# Shaping a minibinder for a Nudix hydrolase domain

The target is a Nudix hydrolase domain-containing protein from Vibrionaceae.

Target sequence: MVDKVCPLLLRKQNREILLFKHPLAGVQLVKGTVEPFDCDFFSAAKRELAEESGIELVNHTTYLGAWESGFQEQRWHFVLCECEALPEHWVFHTQDDGGHDFEFFWHEVAKDISSNAHPVFQRALEQVREFIRIGACDVKSYEALFTA

Starting binder sequence: QSLFDQLLEAIARSDDGFDTYGAIVALKEVAGKSPEERRRFKASAIESLAESKLSEEEKEAFREYIERQ

Modelled complex:
């Protein structure tokens, strides 16, 4: 069992999710292996997000849950990361495995990912839809703020 | 069957860039770091890649990647 962390960014009242395109491996969610030096899943999520996307300022994190991915015996830990406004699109150069340019973009949560993504990422998107459906991502929803 | 040979077979049978990428990275790690081992990794990976179900455009991109390693 390998534990992965998935820092999730949602915007427009959870209607859009941040994804990226790997130049060789296709469209993905940000994820990475939890390392022994990570204090917790929140620290791991912030570290992976910074390393893969360049996002270094996370205002709040919420642990959503663990998910058995069915891929390579990986267990994914989803962490909602709340950030200030981010660009519509950007490219971030990573050093991993010889260096790559990751192209970040916002994807409509309700729309399935295209065929240029491994099936695990479509299944992960479906799990994110479930977190949204049950209200786990509503920590700062406009409805909750106004009705309380 | 060695892990090296298993990874070559995975590349040769692959129809997806994510699986192909992972197999190539793993193959490099098991291949060793000497110049001779690096040359073997590249030649073997390129040969297996040619057998894959990836598009020719994808194969060219992966070939260029392998050669830079």
């Amino acid at each position: 069992m390998v534990d992965k962390v998935c820092p999730l960014l949602l915007r427009k009242q959870n209607r859009e999710i941040l994804l990226f395109k790997h130049p060789l491996a296709g469209v993905q969610l940000v994820k990475g292996t939890v390392e022994p030096f990570d204090c917790d899943f929140f620290s791991a999520a912030k570290r992976e997000l910074a390393e893969e996307s360049g996002i270094e300022l996370v205002n709040h994190t919420t642990y959503l849950g663990a998910w058995e991915s069915g891929f390579q015996e990986q267990r994914w830990h989803f962490v909602l990361c709340e950030c200030e406004a981010l660009p519509e699109h950007w490219v971030f150069h990573t050093q991993d495995d010889g260096g790559h340019d990751f192209e970040f973009f916002w994807h409509e949560v309700a729309k399935d990912i295209s065929s240029n993504a491994h099936p695990v990422f479509q299944r992960a998107l479906e799990q994110v839809r479930e977190f949204i459906r049950i209200g786990a991502c509503d920590v700062k929803s406009y409805e909750a703020l106004f009705t309380a | 069957q060695s892990l090296f040979d298993q990874l070559l077979e995975a590349i040769a049978r692959s129809d997806d860039g994510f699986d192909t990428y992972g197999a190539i990275v793993a193959l490099k790690e098991v291949a060793g770091k000497s110049p001779e081992e690096r040359r073997r990794f590249k030649a073997s990976a390129i040969e297996s890649l040619a057998e894959s179900k990836l598009s020719e455009e994808e194969k060219e991109a992966f070939r260029e990647y392998i050669e830079r390693q």

Every structure here, and every gain, loss or tie in binding, is computed rather than measured.

## Round 1: D16K/D19P/Q69H

Is D16K/D19P/Q69H likely to strengthen binding? No, predicted binding falls far below that of the starting design, our first baseline. The binder's loop residues Asp16 and Gln69 only graze the target, while Asp19, in helix 2, hydrogen-bonds to target His118. The variant cannot be placed reliably. Proline lacks that bonding group and may disturb the helix, though its effect is not isolated.

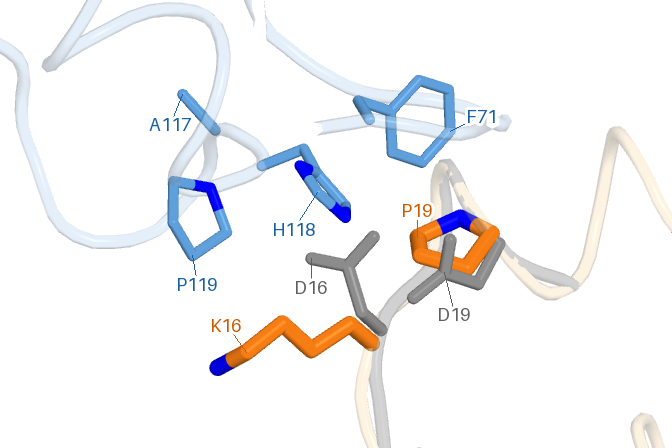
D16K and D19P overlaid on the baseline pose, with old side chains gray, new ones orange, and target Phe71, Ala117, His118 and Pro119 blue. Dashes in these pictures mark polar contacts in a single prediction; the discussion ignores those that don't recur across predictions.

## Round 2: F18S/Y21W/Y65F

Should F18S/Y21W/Y65F be considered a gain-of-binding variant? No, it is predicted to lose heavily, with no dependable docking. In binder helix 2, Phe18 nestles among target Ala25, Gln28, Phe71, His118 and Phe121. Nearby, binder Tyr21 lies against target His22, Leu24 and Ala25 and hydrogen-bonds to Asp97 and His100. Binder Tyr65, in helix 4, meets target Leu24 and His100 and bonds to the Asp97 backbone. Removing one ring and both tyrosine hydroxyls plausibly undermines all three sites.

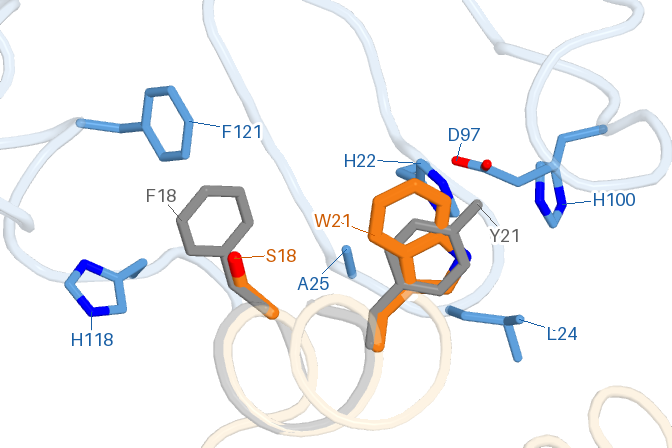
Y21W and F18S overlaid on the baseline pose, near target Asp97, His100 and Phe121.

## Round 3: G17N/A61K

If the baseline acquires G17N/A61K, which way does binding move? Upward, by prediction, and this becomes the baseline. Gly17 in binder helix 2 only brushes target Leu24 and Ala25. Asparagine rests against both and hydrogen-bonds to the Leu24 backbone and target Asn116. Binder position 61, in helix 4, skims Leu24 either way, so the amide seems the likelier contributor.

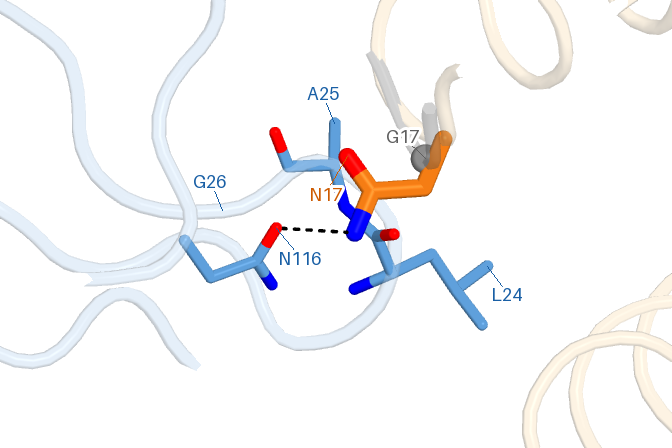
G17N beside target Leu24, Ala25 and Asn116.

## Round 4: A43E/F62H

What's the binding verdict on A43E/F62H? Indifferent: no real change is predicted, so the baseline stays. Binder position 43, in helix 3, has no lasting target contact in either form. In helix 4, histidine leans on target Leu24 as Phe62 does, suggesting that either ring can serve, although binder Asn17 loses its packing with that leucine.

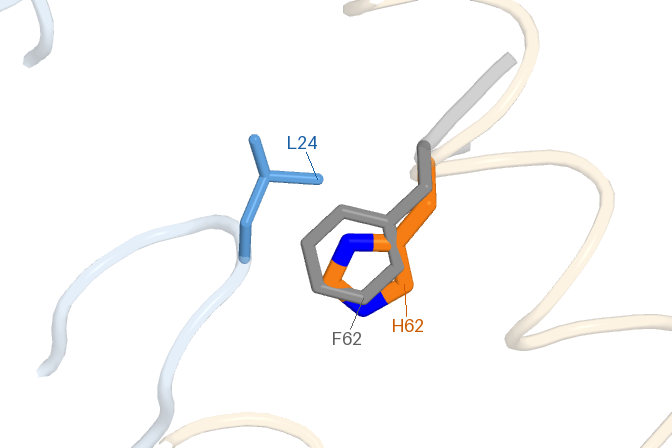
F62H beside target Leu24.

## Round 5: N17V/F18D/Y21N

Is N17V/F18D/Y21N likely to strengthen binding? No, computed binding is far weaker, and no credible complex emerges. Binder helix 2 gives up the Asn17 amide and two aromatic rings. Aspartate probably suits the patch around target Phe71 and Phe121 poorly, and asparagine may be too short to replace the tyrosine.

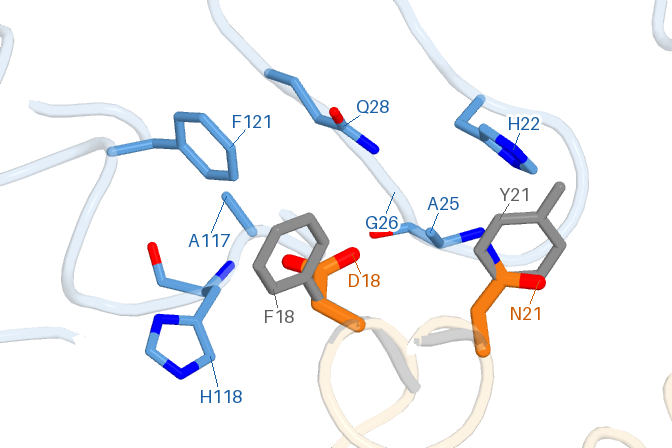
Y21N and F18D overlaid on the baseline pose, near target His22, Gln28 and Phe121.

## Round 6: D16E/Y65L

Does D16E/Y65L count as a gain-of-binding variant? No, a large loss is predicted. The binder docks differently, and neither new side chain holds a target contact. Binder Asp16's packing against target His118 disappears, as do Tyr65's contacts with target Leu24, Asp97 and His100. Leucine's lack of a ring or side-chain hydrogen-bond donor may contribute.

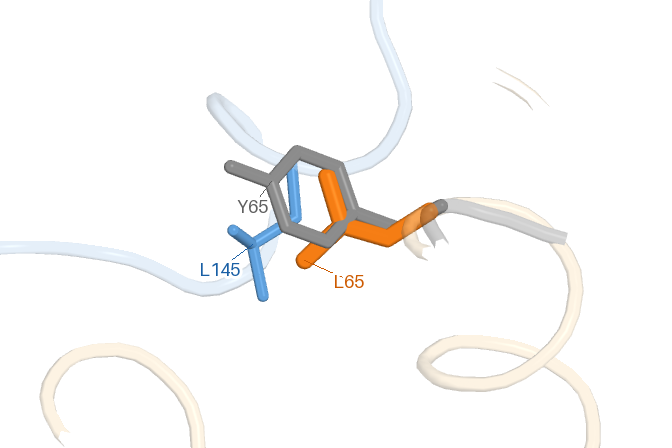
Y65L with the old binder overlaid on the new pose, showing target Leu145.

## Round 7: N17G/A23L/R40Q

Suppose the baseline acquires N17G/A23L/R40Q: where does binding go? Downward, the prediction says. Binder position 17 trades its hydrogen bonds for faint contact with target Leu24 and Ala25. Binder positions 23 and 40, in helices 2 and 3, stay off the interface. This agrees with round 3, though effects on the binder's fold remain possible.

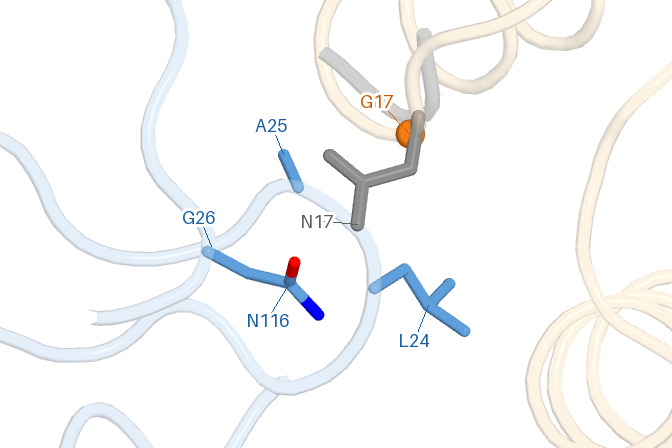
N17G beside target Leu24, Ala25 and Asn116.

## Round 8: F18M/Y21D

What's the verdict on F18M/Y21D? Unfavorable: far weaker predicted binding, with no trustworthy placement. Methionine keeps binder position 18 hydrophobic but lacks a flat face. Aspartate puts a negative charge where binder Tyr21 bonds to target Asp97, so repulsion may compound the lost packing.

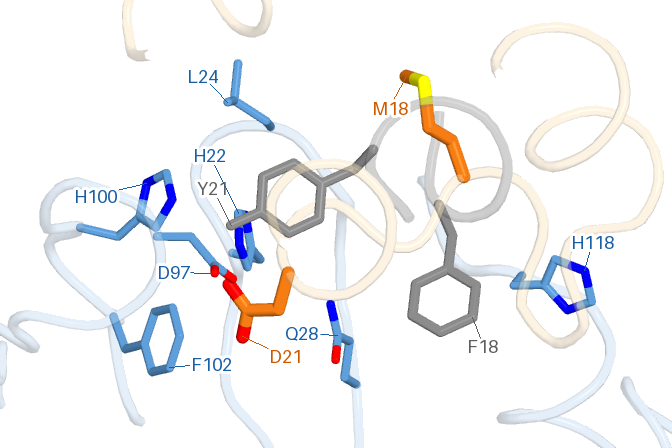
F18M and Y21D overlaid on the baseline pose, near target Gln28, Asp97 and His100.

## Round 9: Y65K

Is Y65K likely to strengthen binding? No, it is expected to weaken it greatly. Yet the binder's lysine keeps the contacts with target Leu24, His100 and the Asp97 backbone, adding a salt bridge to Asp97 and a hydrogen bond to His100. Meanwhile, Asp97 loses its contact with binder Val25 and its like-charge proximity to binder Glu29.

These contacts hardly explain so large a drop. Perhaps a rigid ring fills this site better than a flexible chain, whose charge is also costly to remove from water.

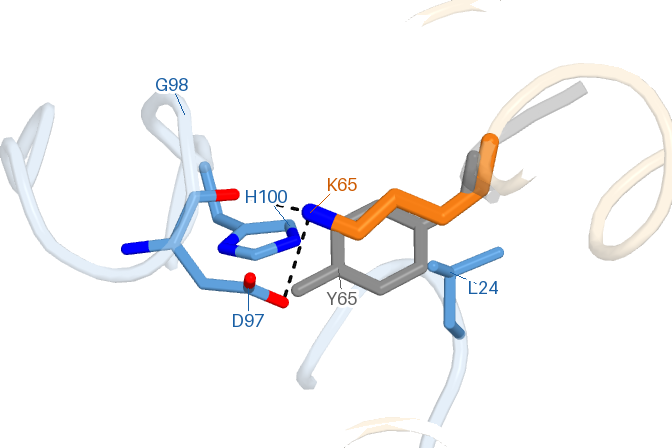
Y65K beside target Leu24, Asp97 and His100.

## Round 10: E58M

Should E58M be considered a gain-of-binding variant? Yes, it gains predicted binding and is carried forward. Glu58 in binder helix 4 has no stable target partner, whereas methionine settles against target Leu24. Covering that hydrophobic side chain probably explains the gain, even though binder Asn17 stops packing against it. Binder Glu29 also no longer sits close to target Asp97, which may ease repulsion.

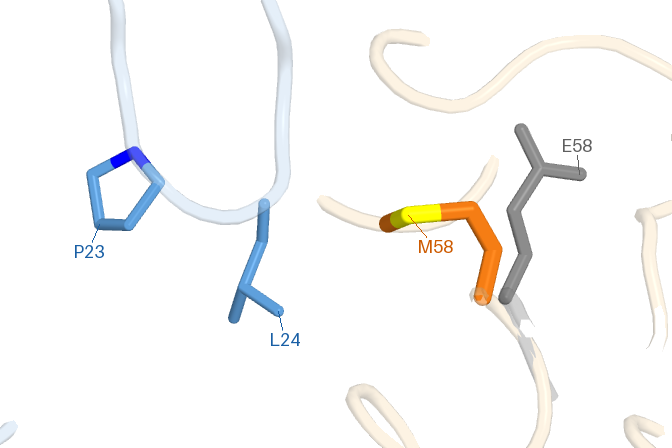
E58M beside target Pro23 and Leu24.

## Round 11: F18Y/D19E/Y65W

If the baseline takes on F18Y/D19E/Y65W, which direction does binding move? Upward, as modelled, and all three substitutions are kept. Binder Tyr18 retains the phenylalanine's contacts and adds a hydrogen bond to target Lys31. The binder's longer Glu19 still bonds to target His118 and now lies against it and Phe71.

Binder Trp65 preserves the tyrosine's contacts, including the bond to the target's Asp97 backbone, which binder Gln69 now engages too. Each substitution conserves the existing chemistry, and none can take sole credit.

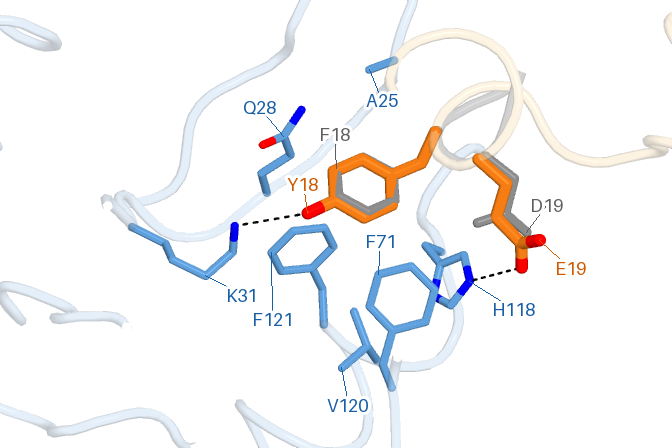
F18Y and D19E beside target Lys31, Phe71 and His118.

## Round 12: Y21E/W65Y

What's the binding verdict on Y21E/W65Y? Unfavorable: predicted binding weakens. Binder Glu21 still reaches target His22 and Ala25, but loses the hydrogen bonds to Asp97 and His100 and brings a like charge near Asp97. Binder Tyr65 keeps the tryptophan's contacts, while Gln69 loses its hydrogen bond. Position 21 looks the likelier cause.

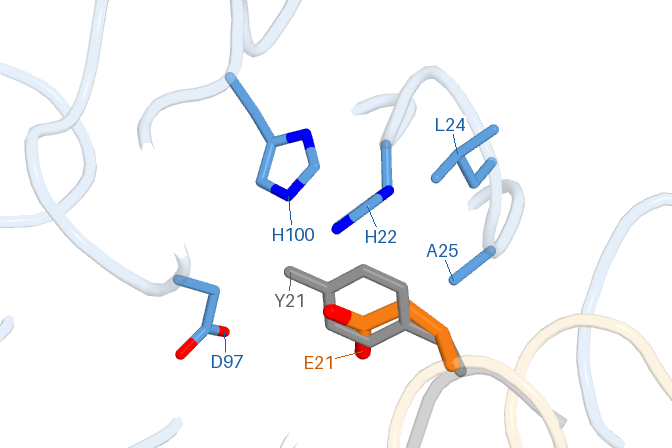
Y21E beside target His22, Asp97 and His100.

## Round 13: Y18P/E19D

Is Y18P/E19D likely to strengthen binding? No, computed binding drops sharply. Binder Pro18 touches target Ala25, Ala117 and His118 but misses Gln28, Lys31, Phe71 and Phe121. Binder Asp19 disengages, and Asn17 loses target Ala25. Since Asp19 bonds to the target in the starting design, proline is the stronger suspect.

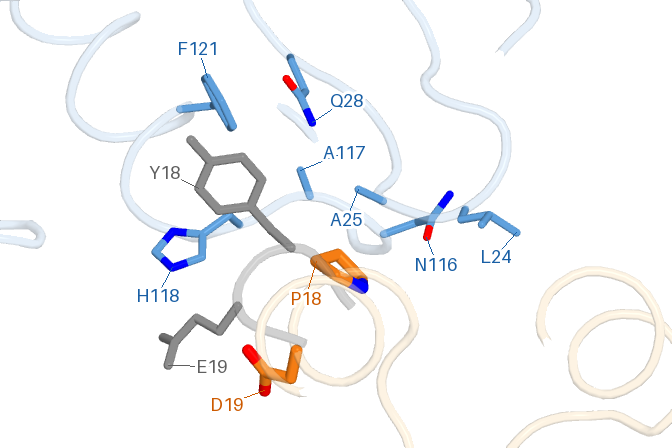
Y18P and E19D beside target Ala25, Ala117 and His118.

## Round 14: N17A/Y18K/Y21M

Should we call N17A/Y18K/Y21M a gain-of-binding variant? No, the predicted loss is large, and the binder finds no convincing position. Alanine shortens the binder side chain beside target Ala25, while flexible chains replace both helix 2 tyrosines. Losing their rings and their bonds to target Lys31, Asp97 and His100 probably removes the main anchors.

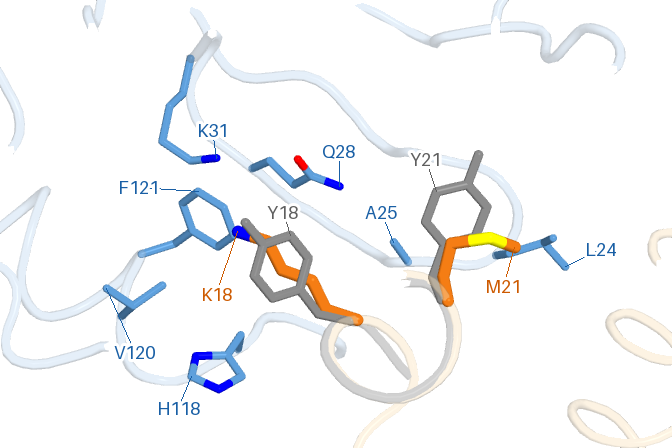
Y18K and Y21M overlaid on the baseline pose, near target Leu24, Lys31 and Phe121.

## Round 15: Y18P/E19D/W65Y

Imagine the baseline with Y18P/E19D/W65Y: which way does binding move? Far downward, by prediction. Binder positions 18 and 19 shed the same contacts as in round 13, and the binder shifts. Target Asp97 loses its packing with binder Tyr21 and its backbone bonds to binder positions 65 and 69. Restoring Tyr65 does not rescue the other two substitutions.

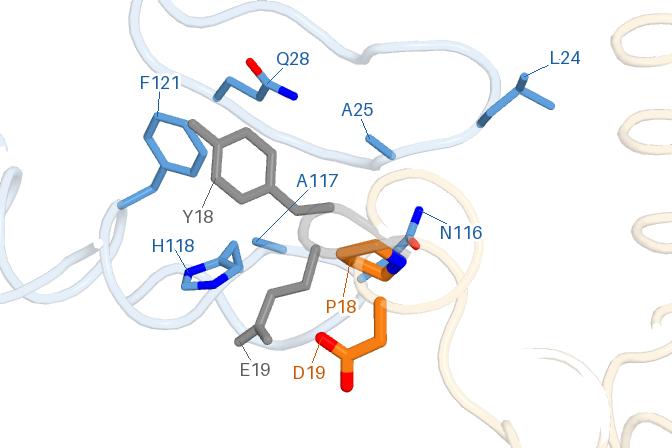
Y18P and E19D beside target Ala25, His118 and Phe121.

## Round 16: N17D/K61L

What's the verdict on N17D/K61L? Unfavorable: much weaker binding is expected. Binder Asp17 stays against target Ala25 and even adds a hydrogen bond to Asn116, while binder position 61 still only skims target Leu24. The contacts do not explain this result. Both substitutions make the binder more negative, which might matter.

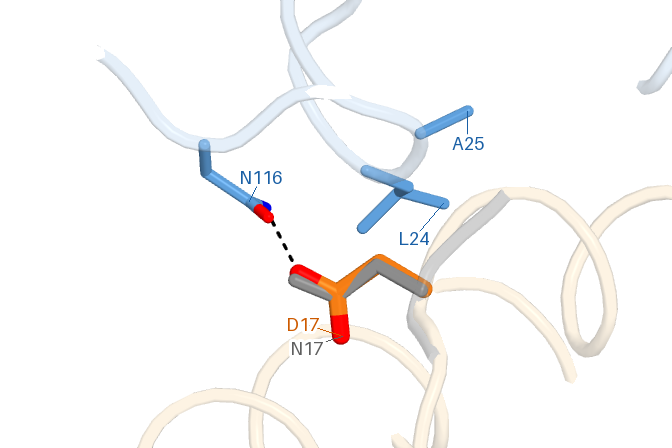
N17D beside target Leu24, Ala25 and Asn116.

## Round 17: Y18W/Y21G/V25M

Is Y18W/Y21G/V25M likely to strengthen binding? No, modelled binding is far weaker, and the docking is uncertain. Glycine erases the binder's Tyr21 side chain and may loosen helix 2. Tryptophan could crowd the Tyr18 site, and methionine replaces a valine only lightly touching target Asp97. Their effects cannot be separated.

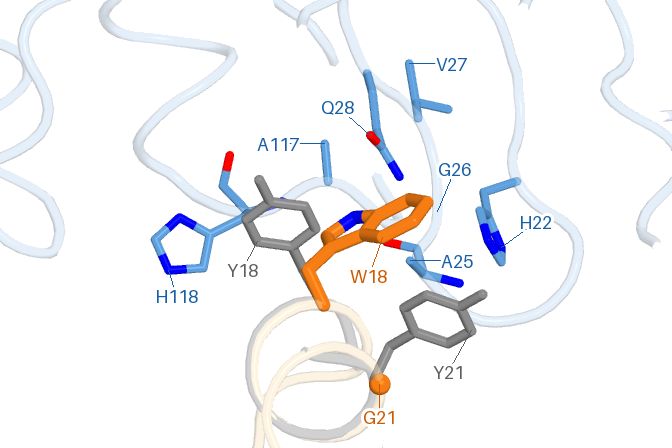
Y18W and Y21G overlaid on the baseline pose, near target His22, Gln28 and His118.

## Round 18: Q69H

Should Q69H be considered a gain-of-binding variant? No, it loses predicted binding. The binder's terminal glutamine hydrogen-bonds to the target's Asp97 backbone, whereas histidine rests on neighboring Gly98. Binder Trp65 loses its bond to that backbone too, suggesting that the flexible amide supports both interactions.

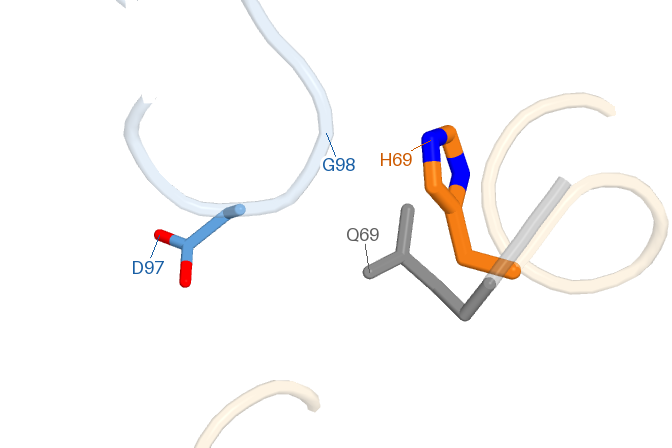
Q69H beside target Asp97 and Gly98.

## Round 19: Y18E/F62H

If the baseline acquires Y18E/F62H, where does binding go? Steeply downward, as computed. Binder Glu18 keeps target Ala25 and His118 and hydrogen-bonds to Gln28, but loses Lys31, Phe71 and Phe121. Binder His62 still meets target Leu24 and appears in the neutral round 4, so the missing ring at position 18 is the likelier cause.

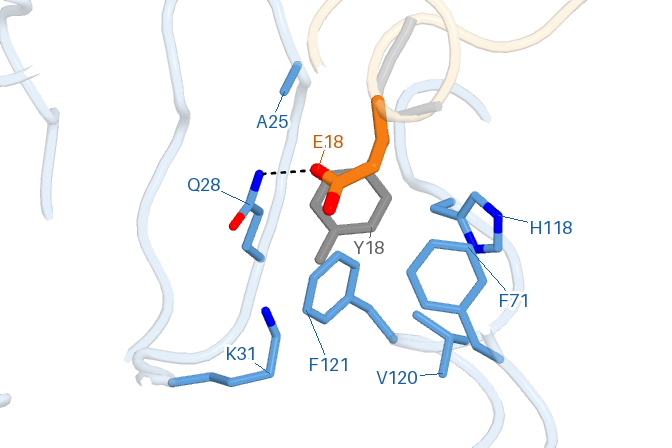
Y18E beside target Gln28, Lys31, Phe71 and Phe121.

## What this target wants from a binder

The best design comes from round 11. It carries G17N/F18Y/D19E/E58M/A61K/Y65W and is predicted to bind far better than the start, through a confidently modelled interface.

Final binder sequence: QSLFDQLLEAIARSDDNYETYGAIVALKEVAGKSPEERRRFKASAIESLAESKLSEEMKEKFREWIERQ

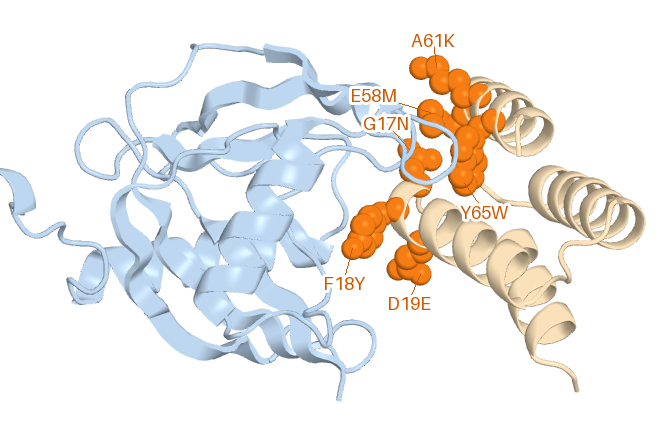
The whole final complex, with the target pale blue, the binder pale orange and side chains that differ from the start as orange spheres.

The predictions favor aromatic side chains that can also hydrogen-bond at three binder positions. Tyr18 meets the target's Phe71, His118 and Phe121 patch and reaches Lys31. Binder Tyr21 bridges target Asp97 and His100, and binder Trp65 covers target Leu24 and His100 while bonding to the Asp97 backbone.

Around these, they favor hydrophobic cover for target Leu24 from binder Met58 and Phe62, with histidine apparently tolerated at 62. The preferred polar binder residues are Asn17 beside target Ala25, Glu19 at target His118 and Gln69 at the target's Asp97 backbone.

They disfavor lysine at binder position 65 and histidine at 69, each tested alone. Evidence from combined substitutions also argues against removing the rings at 18 or 21, putting proline at 18 or 19, or placing an acid at 21, next to target Asp97. Extra hydrogen bonds or a salt bridge do not guarantee stronger predicted binding, especially when they come at the cost of a ring.